The target was a putative TrmH family tRNA/rRNA methyltransferase from Ferrovum.

Target sequence: MKIARSPALRLWGRLAESAHVRRKERQTVLEGAHLLQAYQAKGGVPLHWFIRASAVADPEVCALQSHSLWPEAVVIADDLFDEYSSLQSPGGVAALVFWPAAPASLPTEESCLVLDGLQDPGNVGTLLRSAAAAGMSTVVCATGTVQVWSPKVLRAGMGAHFQLTLHEGADLQDWLPGYSGTILGAERGASRAYDDFDLRGTVALVIGNEGTGLTHEVRGLLHERIGVPMSTGVESLNAGVAGSILLFERQRQLRSS

Starting binder sequence: GREELERRLRALAEEVVRRLEARIAAGHTDLPPSVRVLVPDEDGDALAARVRSVDLRPTVEDL

Folding the sequences together gives this model.
């Protein structure tokens, strides 16, 4: 199939396959009507977008096309669309978009979720969804964390990216000493339970790598280490689950005040 | 060549027209103003046609 010759389709293929190309262009791929709807609702305007021919008359696809600022969609044959699509069950639409620039400086006086070296797109996507849902609107990703604007993380995030302020490539050892709030690290085996700590103030909630946890250097920057109490015989929780518990406990405390 | 690319473009555009017509026949009015139908060729060129909801008649474009 000669799919790399159209400039826009060629761009789609490169953005789907290469984190380097995505970073260089500051562009990514959104797939599926739900994700495109969330992007559109926040005022996003794609560079290019594509419709699978068999989906062209679907109600949700037609609704996307009626937006006055969006460019004319490009309809391609089903088998060509499916060659580029990464969805297990192709959703019939995809868009090539710029992602928003992060603010110039990292937060010093606002609460945030900190992702330190997480590698699994599913865990990161879950944490972004939980952060948005629990009202933690700022997320700081340290160097070594999976590219949050990648198609896999975007798919797992289910539109949460567009509700959040996202920083990538943070050097935690450079940033955290200047942070004015309480720095809390989630660790298995921590002696202090998450629900026994006041989370209502300005806090940075740090979630470490799925396998290795937090580094000694980052642990030295924490004010407290907190954990989720577990039944005998259970050593750890999935990082996405643990972070979500902390995020929603904070939300619970904020509602109770 | 160009002739085969034009045949593929016509077939795809007709498929798109059929689907939009079916939506109109079902009583819906939320159609796009237009869409562009694109087929790439073996040599890396492409042809496009625009299908407008006002008349659903493909107009071939040179890209």
């Amino acid at each position: 199939m000669k799919i790399a010759r159209s400039p826009a389709l060629r761009l789609w293929g490169r953005l789907a396959e290469s984190a380097h190309v995505r970073r260089k262009e500051r562009q990514t791929v959104l797939e599926g009507a739900h994700l495109l709807q969330a992007y559109q609702a926040k005022g996003g305007v794609p560079l290019h977008w594509f419709i699978r021919a068999s989906a062209v008359a679907d109600p949700e696809v037609c609704a996307l096309q009626s937006h006055s600022l969006w460019p004319e969609a490009v309809v391609i044959a089903d088998d060509l669309f499916d060659e580029y699509s990464s969805l297990q069950s192709p959703g019939g639409v995809a868009a090539l978009v710029f992602w928003p620039a992060a603010p110039a400086s990292l937060p010093t006086e606002e609460s945030c979720l900190v992702l330190d070296g997480l590698q699994d797109p599913g865990n990161v996507g879950t944490l972004l969804r939980s952060a948005a849902a629990a009202g933690m609107s700022t997320v700081v990703c340290a160097t070594g964390t999976v590219q949050v604007w990648s198609p896999k993380v975007l798919r797992a995030g289910m539109g949460a990216h567009f509700q959040l302020t996202l920083h990538e490539g943070a050097d935690l050892q450079d940033w955290l000493p200047g942070y004015s709030g309480t720095i809390l690290g989630a660790e298995r085996g921590a002696s202090r339970a998450y629900d026994d700590f006041d989370l209502r103030g300005t806090v940075a909630l740090v979630i470490g790598n799925e396998g290795t946890g937090l580094t000694h250097e980052v642990r030295g920057l924490l004010h407290e280490r907190i954990g989720v109490p577990m039944s005998t015989g259970v050593e750890s929780l999935n990082a996405g689950v643990a972070g979500s518990i902390l995020l929603f406990e904070r939300q619970r405390q904020l509602r109770s005040s | 060549g160009r002739e085969e690319l034009e045949r593929r473009l016509r077939a795809l555009a007709e498929e798109v027209v059929r689907r939009l017509e079916a939506r109109i026949a079902a009583g819906h009015t939320d159609l796009p103003p237009s869409v562009r139908v694109l087929v790439p060729d073996e040599d890396g060129d492409a042809l496009a046609a625009r299908v407008r909801s006002v008349d659903l008649r493909p107009t071939v474009e040179d890209l």

All structures were generated by a model, and every effect on binding was predicted by scoring those interfaces rather than measured.

The first design changed the binder's glycine 44 to tyrosine, and it ranked far worse than the start. Gly44, at the beginning of the binder's second strand, had only grazed the target's Arg5 and Ser6. With tyrosine, the model could not place the binder reliably. Glycine takes little room and permits unusual backbone angles, and either property may have been needed here.

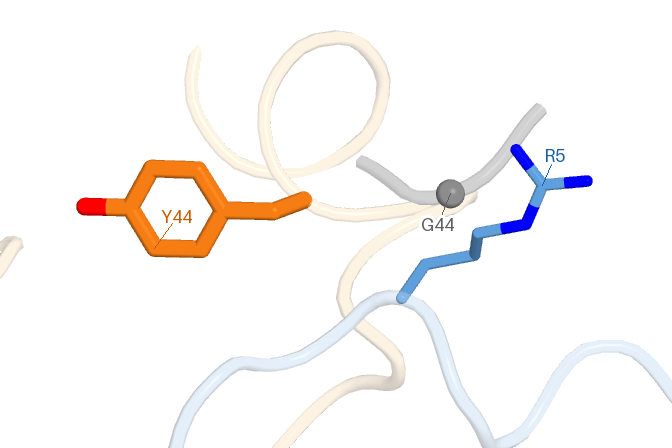
Glycine 44 to tyrosine, laid onto the earlier pose near target Arg5, with the old residue gray, the new side chain orange and target residues blue. In every panel, a dashed line is a polar contact in that particular model; the text goes by what most predictions agree on, which may be fewer bonds.

Mutating arginine 19 to tyrosine also made the binder far less likely to bind, by the model. From the first helix, Arg19 had donated a hydrogen bond to the backbone of target Ser54 and lain against Ser54 and Val56. No dependable pose emerged for the mutant. A rigid ring probably could not reproduce the reach of a flexible chain ending in hydrogen-bond donors.

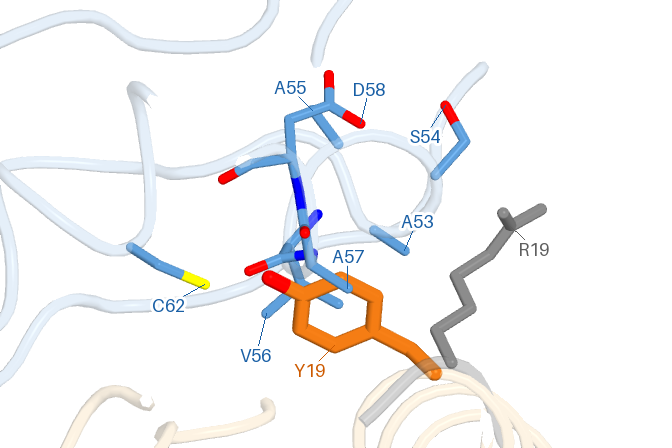
Arginine 19 to tyrosine, laid onto the earlier pose beside target residues including Ser54, Val56 and Ala57.

Changing proline 40 to glutamate left the ranking about where it was. Pro40, in the first strand, had rested on target Leu80, whereas glutamate only brushed Ser6, Leu9, Leu80 and Tyr84. Elsewhere, binder Leu20 lost contact with target Ala57, and binder Glu61 came near the like charge of target Glu72. None of this carried a clear net cost, but without a gain the starting sequence remained the working design.

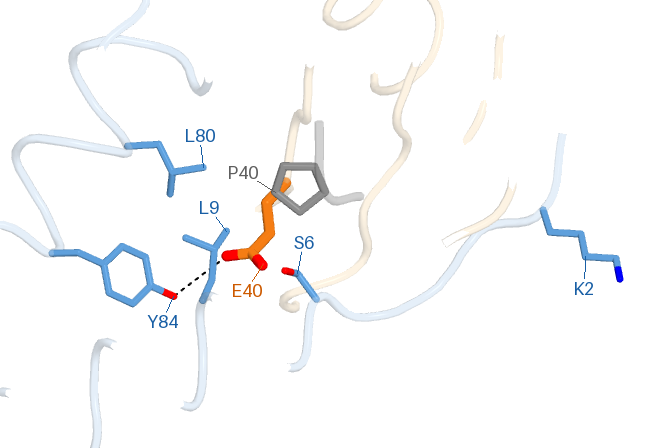
Proline 40 to glutamate, with target Lys2, Ser6, Leu9, Leu80 and Tyr84.

With serine 34 changed to tyrosine, the design ranked far worse. Ser34, also in the first strand, had formed a hydrogen bond with target Glu72, a residue the tyrosine hardly reached. Binder Leu12 and Leu20 also came away from target Ala77 and Ala57, respectively. Both side chains carry a hydroxyl, but tyrosine holds it much farther from the backbone, and its bulk may have disturbed the seating of the helix.

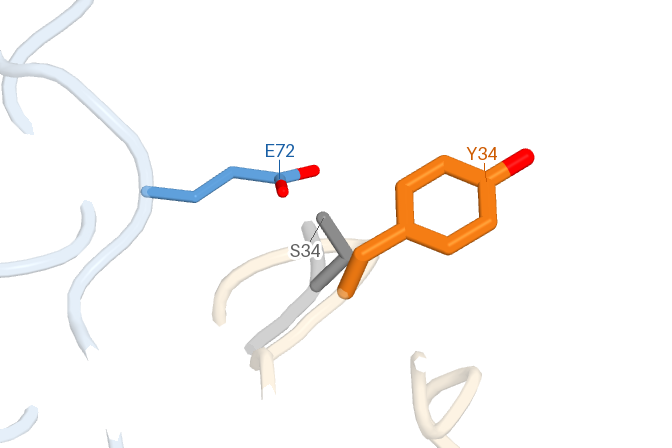
Serine 34 to tyrosine, with target Glu72.

The mutation of proline 32 to glutamine brought a large drop in the predicted likelihood of binding. Pro32 had sat against target Gln65 in the loop leading into the first strand. Without it, the model found no convincing arrangement of the complex. Proline restricts its own backbone, so it may have shaped the approach to the strand as well as supplying a contact.

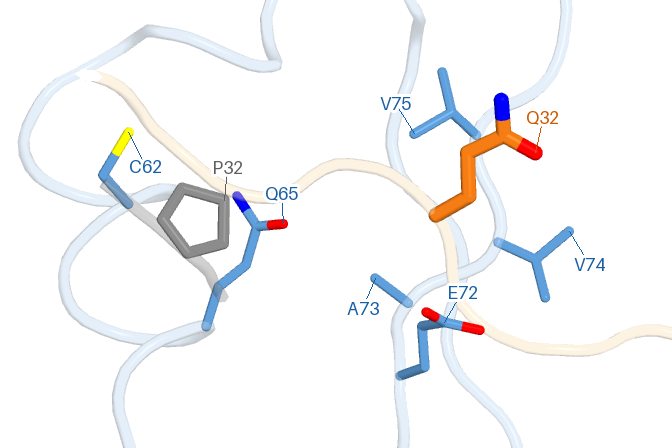
Proline 32 to glutamine, laid onto the earlier pose near target Cys62, Gln65 and Glu72 to Val75.

Replacing leucine 20 with phenylalanine gave a design that ranked better. From the first helix, Leu20 had contacted target Ala57, while Phe20 covered both Val56 and Ala57. The larger side chain plausibly reached more of this small nonpolar patch. This became the working design.

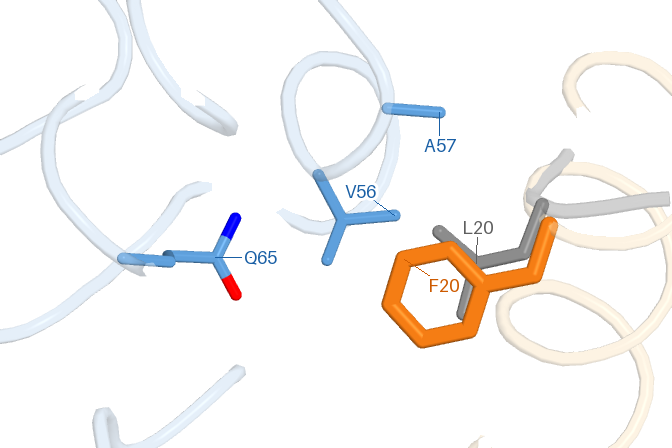
Leucine 20 to phenylalanine, with target Val56, Ala57 and Gln65.

A design changing aspartate 41 to proline ranked far below the working design. Asp41, in the first strand, had made no lasting contact with the target, yet the mutant's placement was uncertain. Lost contacts therefore offered no explanation. Proline lacks an amide hydrogen and constrains the backbone, and directly after Pro40 it may have distorted the binder's fold.

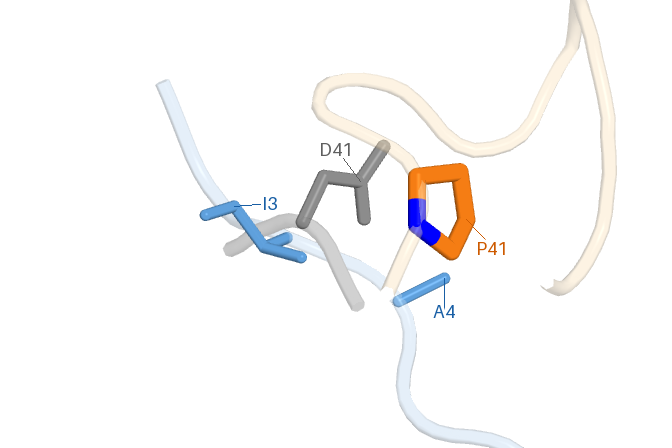
Aspartate 41 to proline, with target Ile3 and Ala4.

Aspartate 43 to leucine likewise left the binder much less likely to bind, by the model. Asp43 lay in the loop between the first two strands, in marginal contact with target Arg5, and the leucine version yielded no trustworthy pose. Aspartate often stabilizes tight turns and could have been attracted to the arginine's positive charge. Leucine would have served neither role.

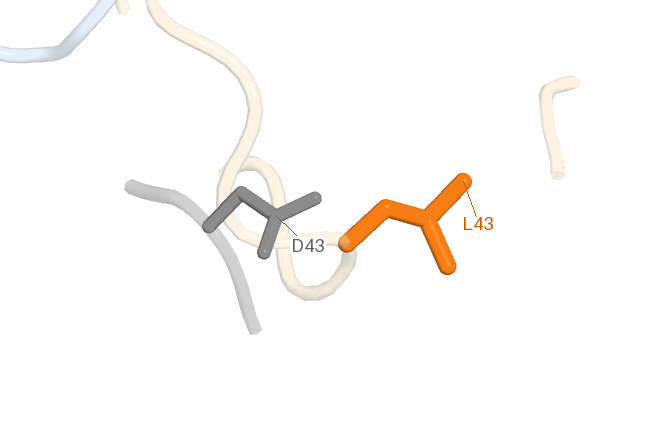
Aspartate 43 to leucine, laid onto the earlier pose, with no target residue near enough to draw.

When glutamate 61 was changed to arginine, the ranking held about level. Neither residue at this position in the third strand contacted the target consistently, which probably explains why reversing the charge mattered so little. Glu61 was retained.

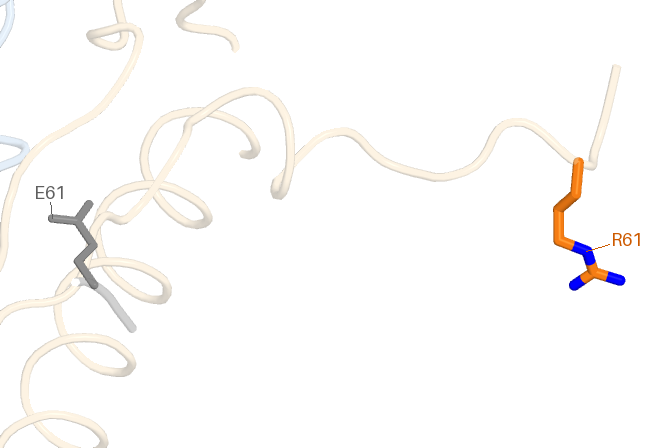
Glutamate 61 to arginine, with the old binder laid onto the new pose and no target residue near enough to draw.

The design that changed leucine 56 to glycine was more likely to bind, by the model. This loop position had no persistent target contact before or after, and the differences appeared elsewhere. In the first helix, binder Arg2 now lay against target Ile3, and Glu6 and Leu9 against target Met1, while binder Arg36 lost its salt bridge to target Glu72. Removing the side chain or freeing the loop may have let the binder settle against the target's N-terminal segment. Gly56 joined Phe20 in the working design.

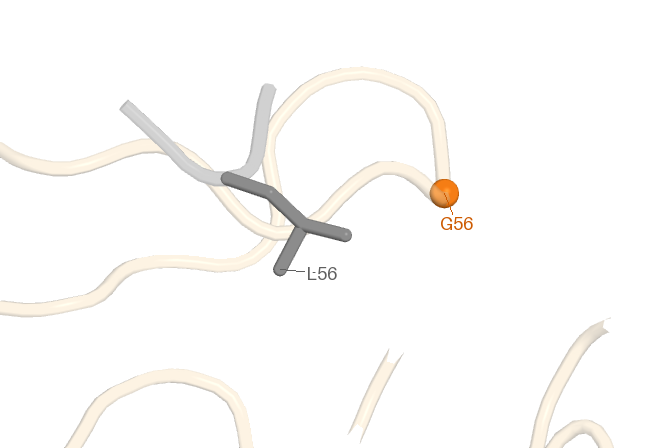
Leucine 56 to glycine, with the old binder laid onto the new pose and no target residue near enough to draw.

Alanine 46 to serine made no appreciable difference to the ranking. Both residues, in the second strand, formed a main-chain hydrogen bond with target Ala4, an interaction that needs no particular side chain. Binder Leu38 gained contact with target Ile76 without evident benefit, and Ala46 stayed.

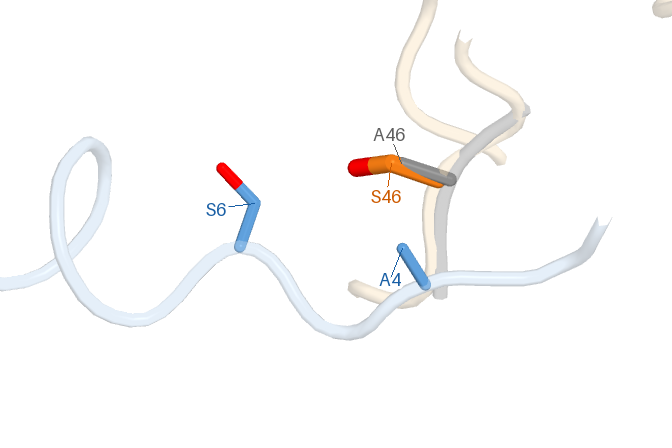
Alanine 46 to serine, with target Ala4 and Ser6.

With phenylalanine 20 changed to methionine, the binder was about as likely to bind, by the model. Methionine met target Val56 and Ala57 only lightly, where phenylalanine had rested against both. The earlier gain over leucine therefore could not be assigned simply to an aromatic ring or to closer packing. Longer nonpolar reach, which both replacements offer, may have mattered. Phe20 was kept.

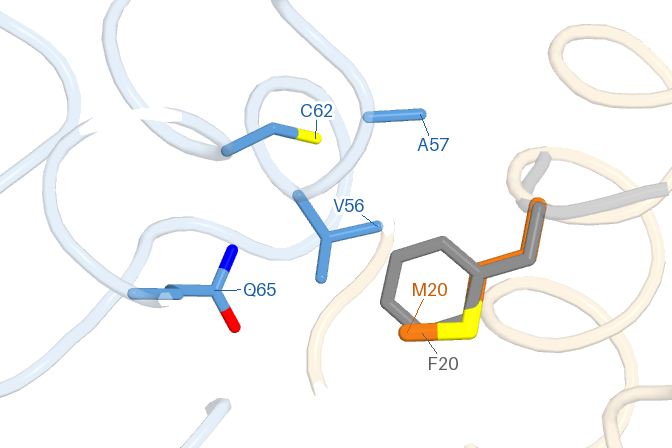
Phenylalanine 20 to methionine, with target Val56, Ala57, Cys62 and Gln65.

Mutating arginine 36 to glutamine produced a design of similar rank. Glutamine preserved the first strand's main-chain hydrogen bonds to target Ala73 and Val75 and its contact with Val74, but no longer lay against Glu72. Binder Arg23 recovered a hydrogen bond to the backbone of target Ala57, seen in the starting design. Strand pairing seemed to matter more than positive charge here, and the mutation was not adopted.

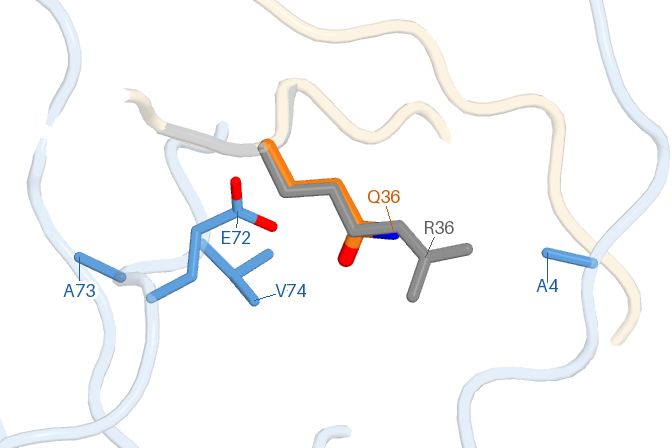
Arginine 36 to glutamine, with target Ala4, Glu72, Ala73 and Val74.

Shortening leucine 47 to valine scarcely moved the ranking. Leu47, in the second strand, had pressed against target Ile3, and valine lost that contact. The contact appeared dispensable on its own, perhaps because valine suits a strand well. The working design kept leucine.

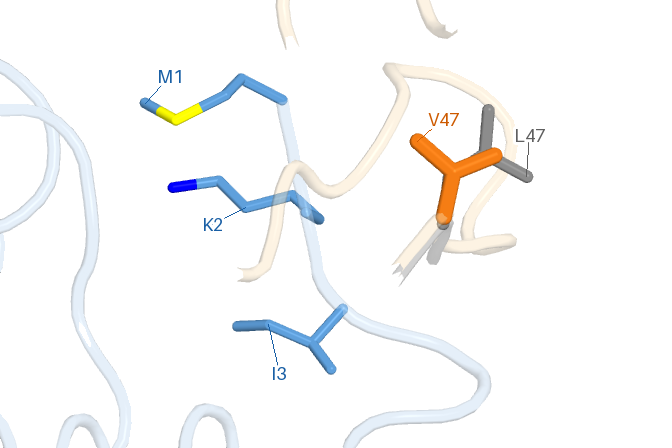
Leucine 47 to valine, with target Met1, Lys2 and Ile3.

Aspartate 30 to methionine ranked about the same as the working design. This loop residue had just skimmed target Cys62, and methionine found no stable partner, while binder Arg23 lost contact with target Pro59. A nonpolar side chain apparently had little to gain without a surface to settle on, and Asp30 remained.

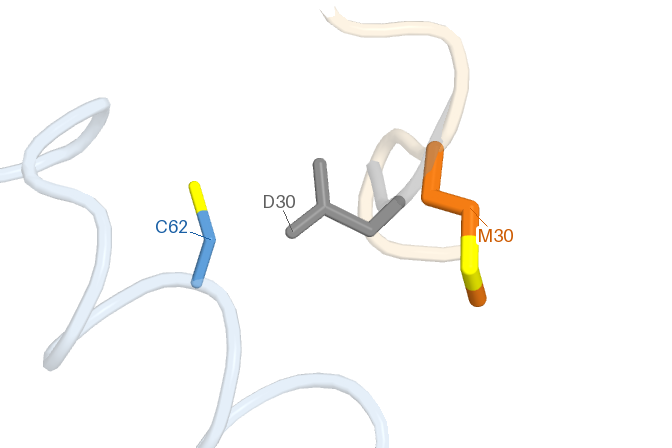
Aspartate 30 to methionine, with target Cys62.

Changing alanine 48 to isoleucine neither raised nor lowered the ranking appreciably. Ala48, in the second strand, had formed a main-chain hydrogen bond with target Lys2, whereas isoleucine made only glancing contacts with Met1, Lys2 and Ala4. Binder Leu63 left target Met1, but Arg36 regained its salt bridge to target Glu72 and Leu38 met target Ile76. These gains and losses may have cancelled, and the mutation was set aside.

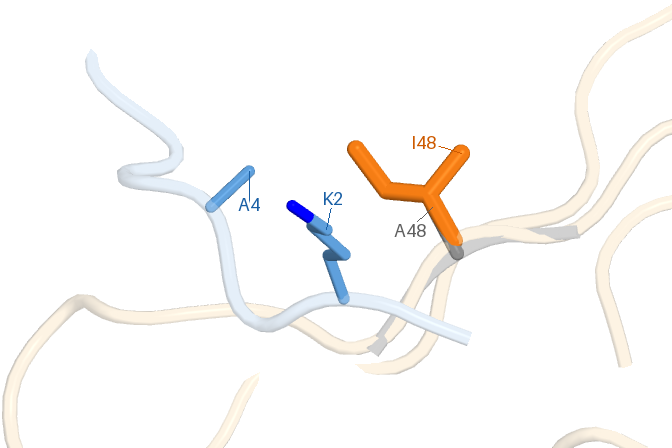
Alanine 48 to isoleucine, with target Lys2 and Ala4.

Leucine 63 to valine left the predicted likelihood of binding essentially unchanged. The binder's C-terminal leucine had leaned on target Met1, and the shorter valine did not stay in contact. Since the first helix of the working design also met Met1, this contact may have been redundant. Leu63 was retained.

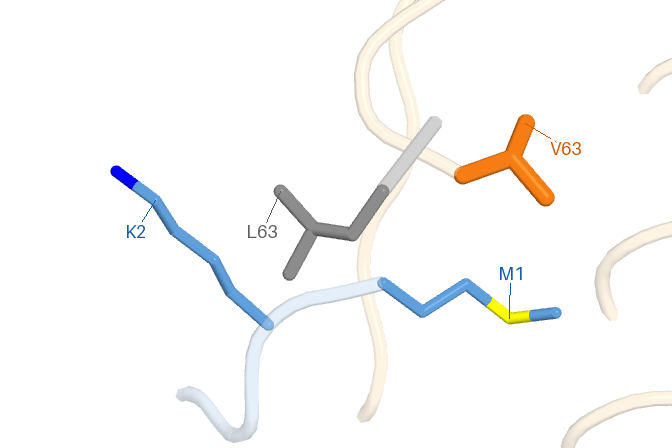
Leucine 63 to valine, with target Met1 and Lys2.

The best design overall carried two mutations, leucine 20 to phenylalanine and leucine 56 to glycine. It ranked far better than the start, and its interface was predicted with confidence.

Final binder sequence: GREELERRLRALAEEVVRRFEARIAAGHTDLPPSVRVLVPDEDGDALAARVRSVDGRPTVEDL

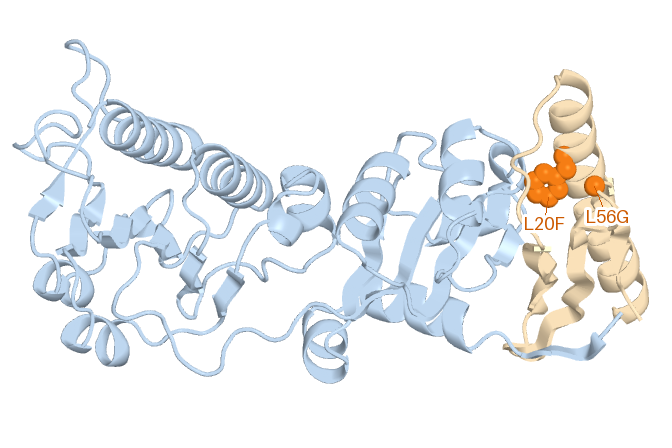
The final complex, with the target pale blue, the binder pale orange and the side chains that differ from the start as orange spheres.

For this target, the predictions favored a binder that paired with two strands and laid a helix alongside. Binder Arg36 and Leu38 made main-chain hydrogen bonds to target Ala73 and Val75, while Ala46 and Ala48 paired with target Ala4 and Lys2. Side chains had some latitude at positions 36, 46 and 48. Around this pairing, the binder offered polar partners to the target's charges: a short hydroxyl at Ser34 and a positive charge at Arg50 for Glu72, and a negative charge at Asp45 for Arg5. Of these, only Ser34 was varied.

Along the helix, the predictions favored arginine at position 19, reaching the backbone of target Ser54, and phenylalanine or methionine at position 20, facing Val56 and Ala57. Binder Leu12 and Val16 supplied further nonpolar contacts, though neither was tested. Glycine was preferred to leucine at position 56, where it accompanied new helix contacts with target Met1 and Ile3.

The changes to avoid, by the model, were tyrosine at positions 19, 34 or 44, glutamine in place of Pro32, and proline or leucine in place of Asp41 or Asp43, respectively. Several of these residues had little direct contact with the target, suggesting that the turns holding the strands in place deserved as much care as the contacts themselves.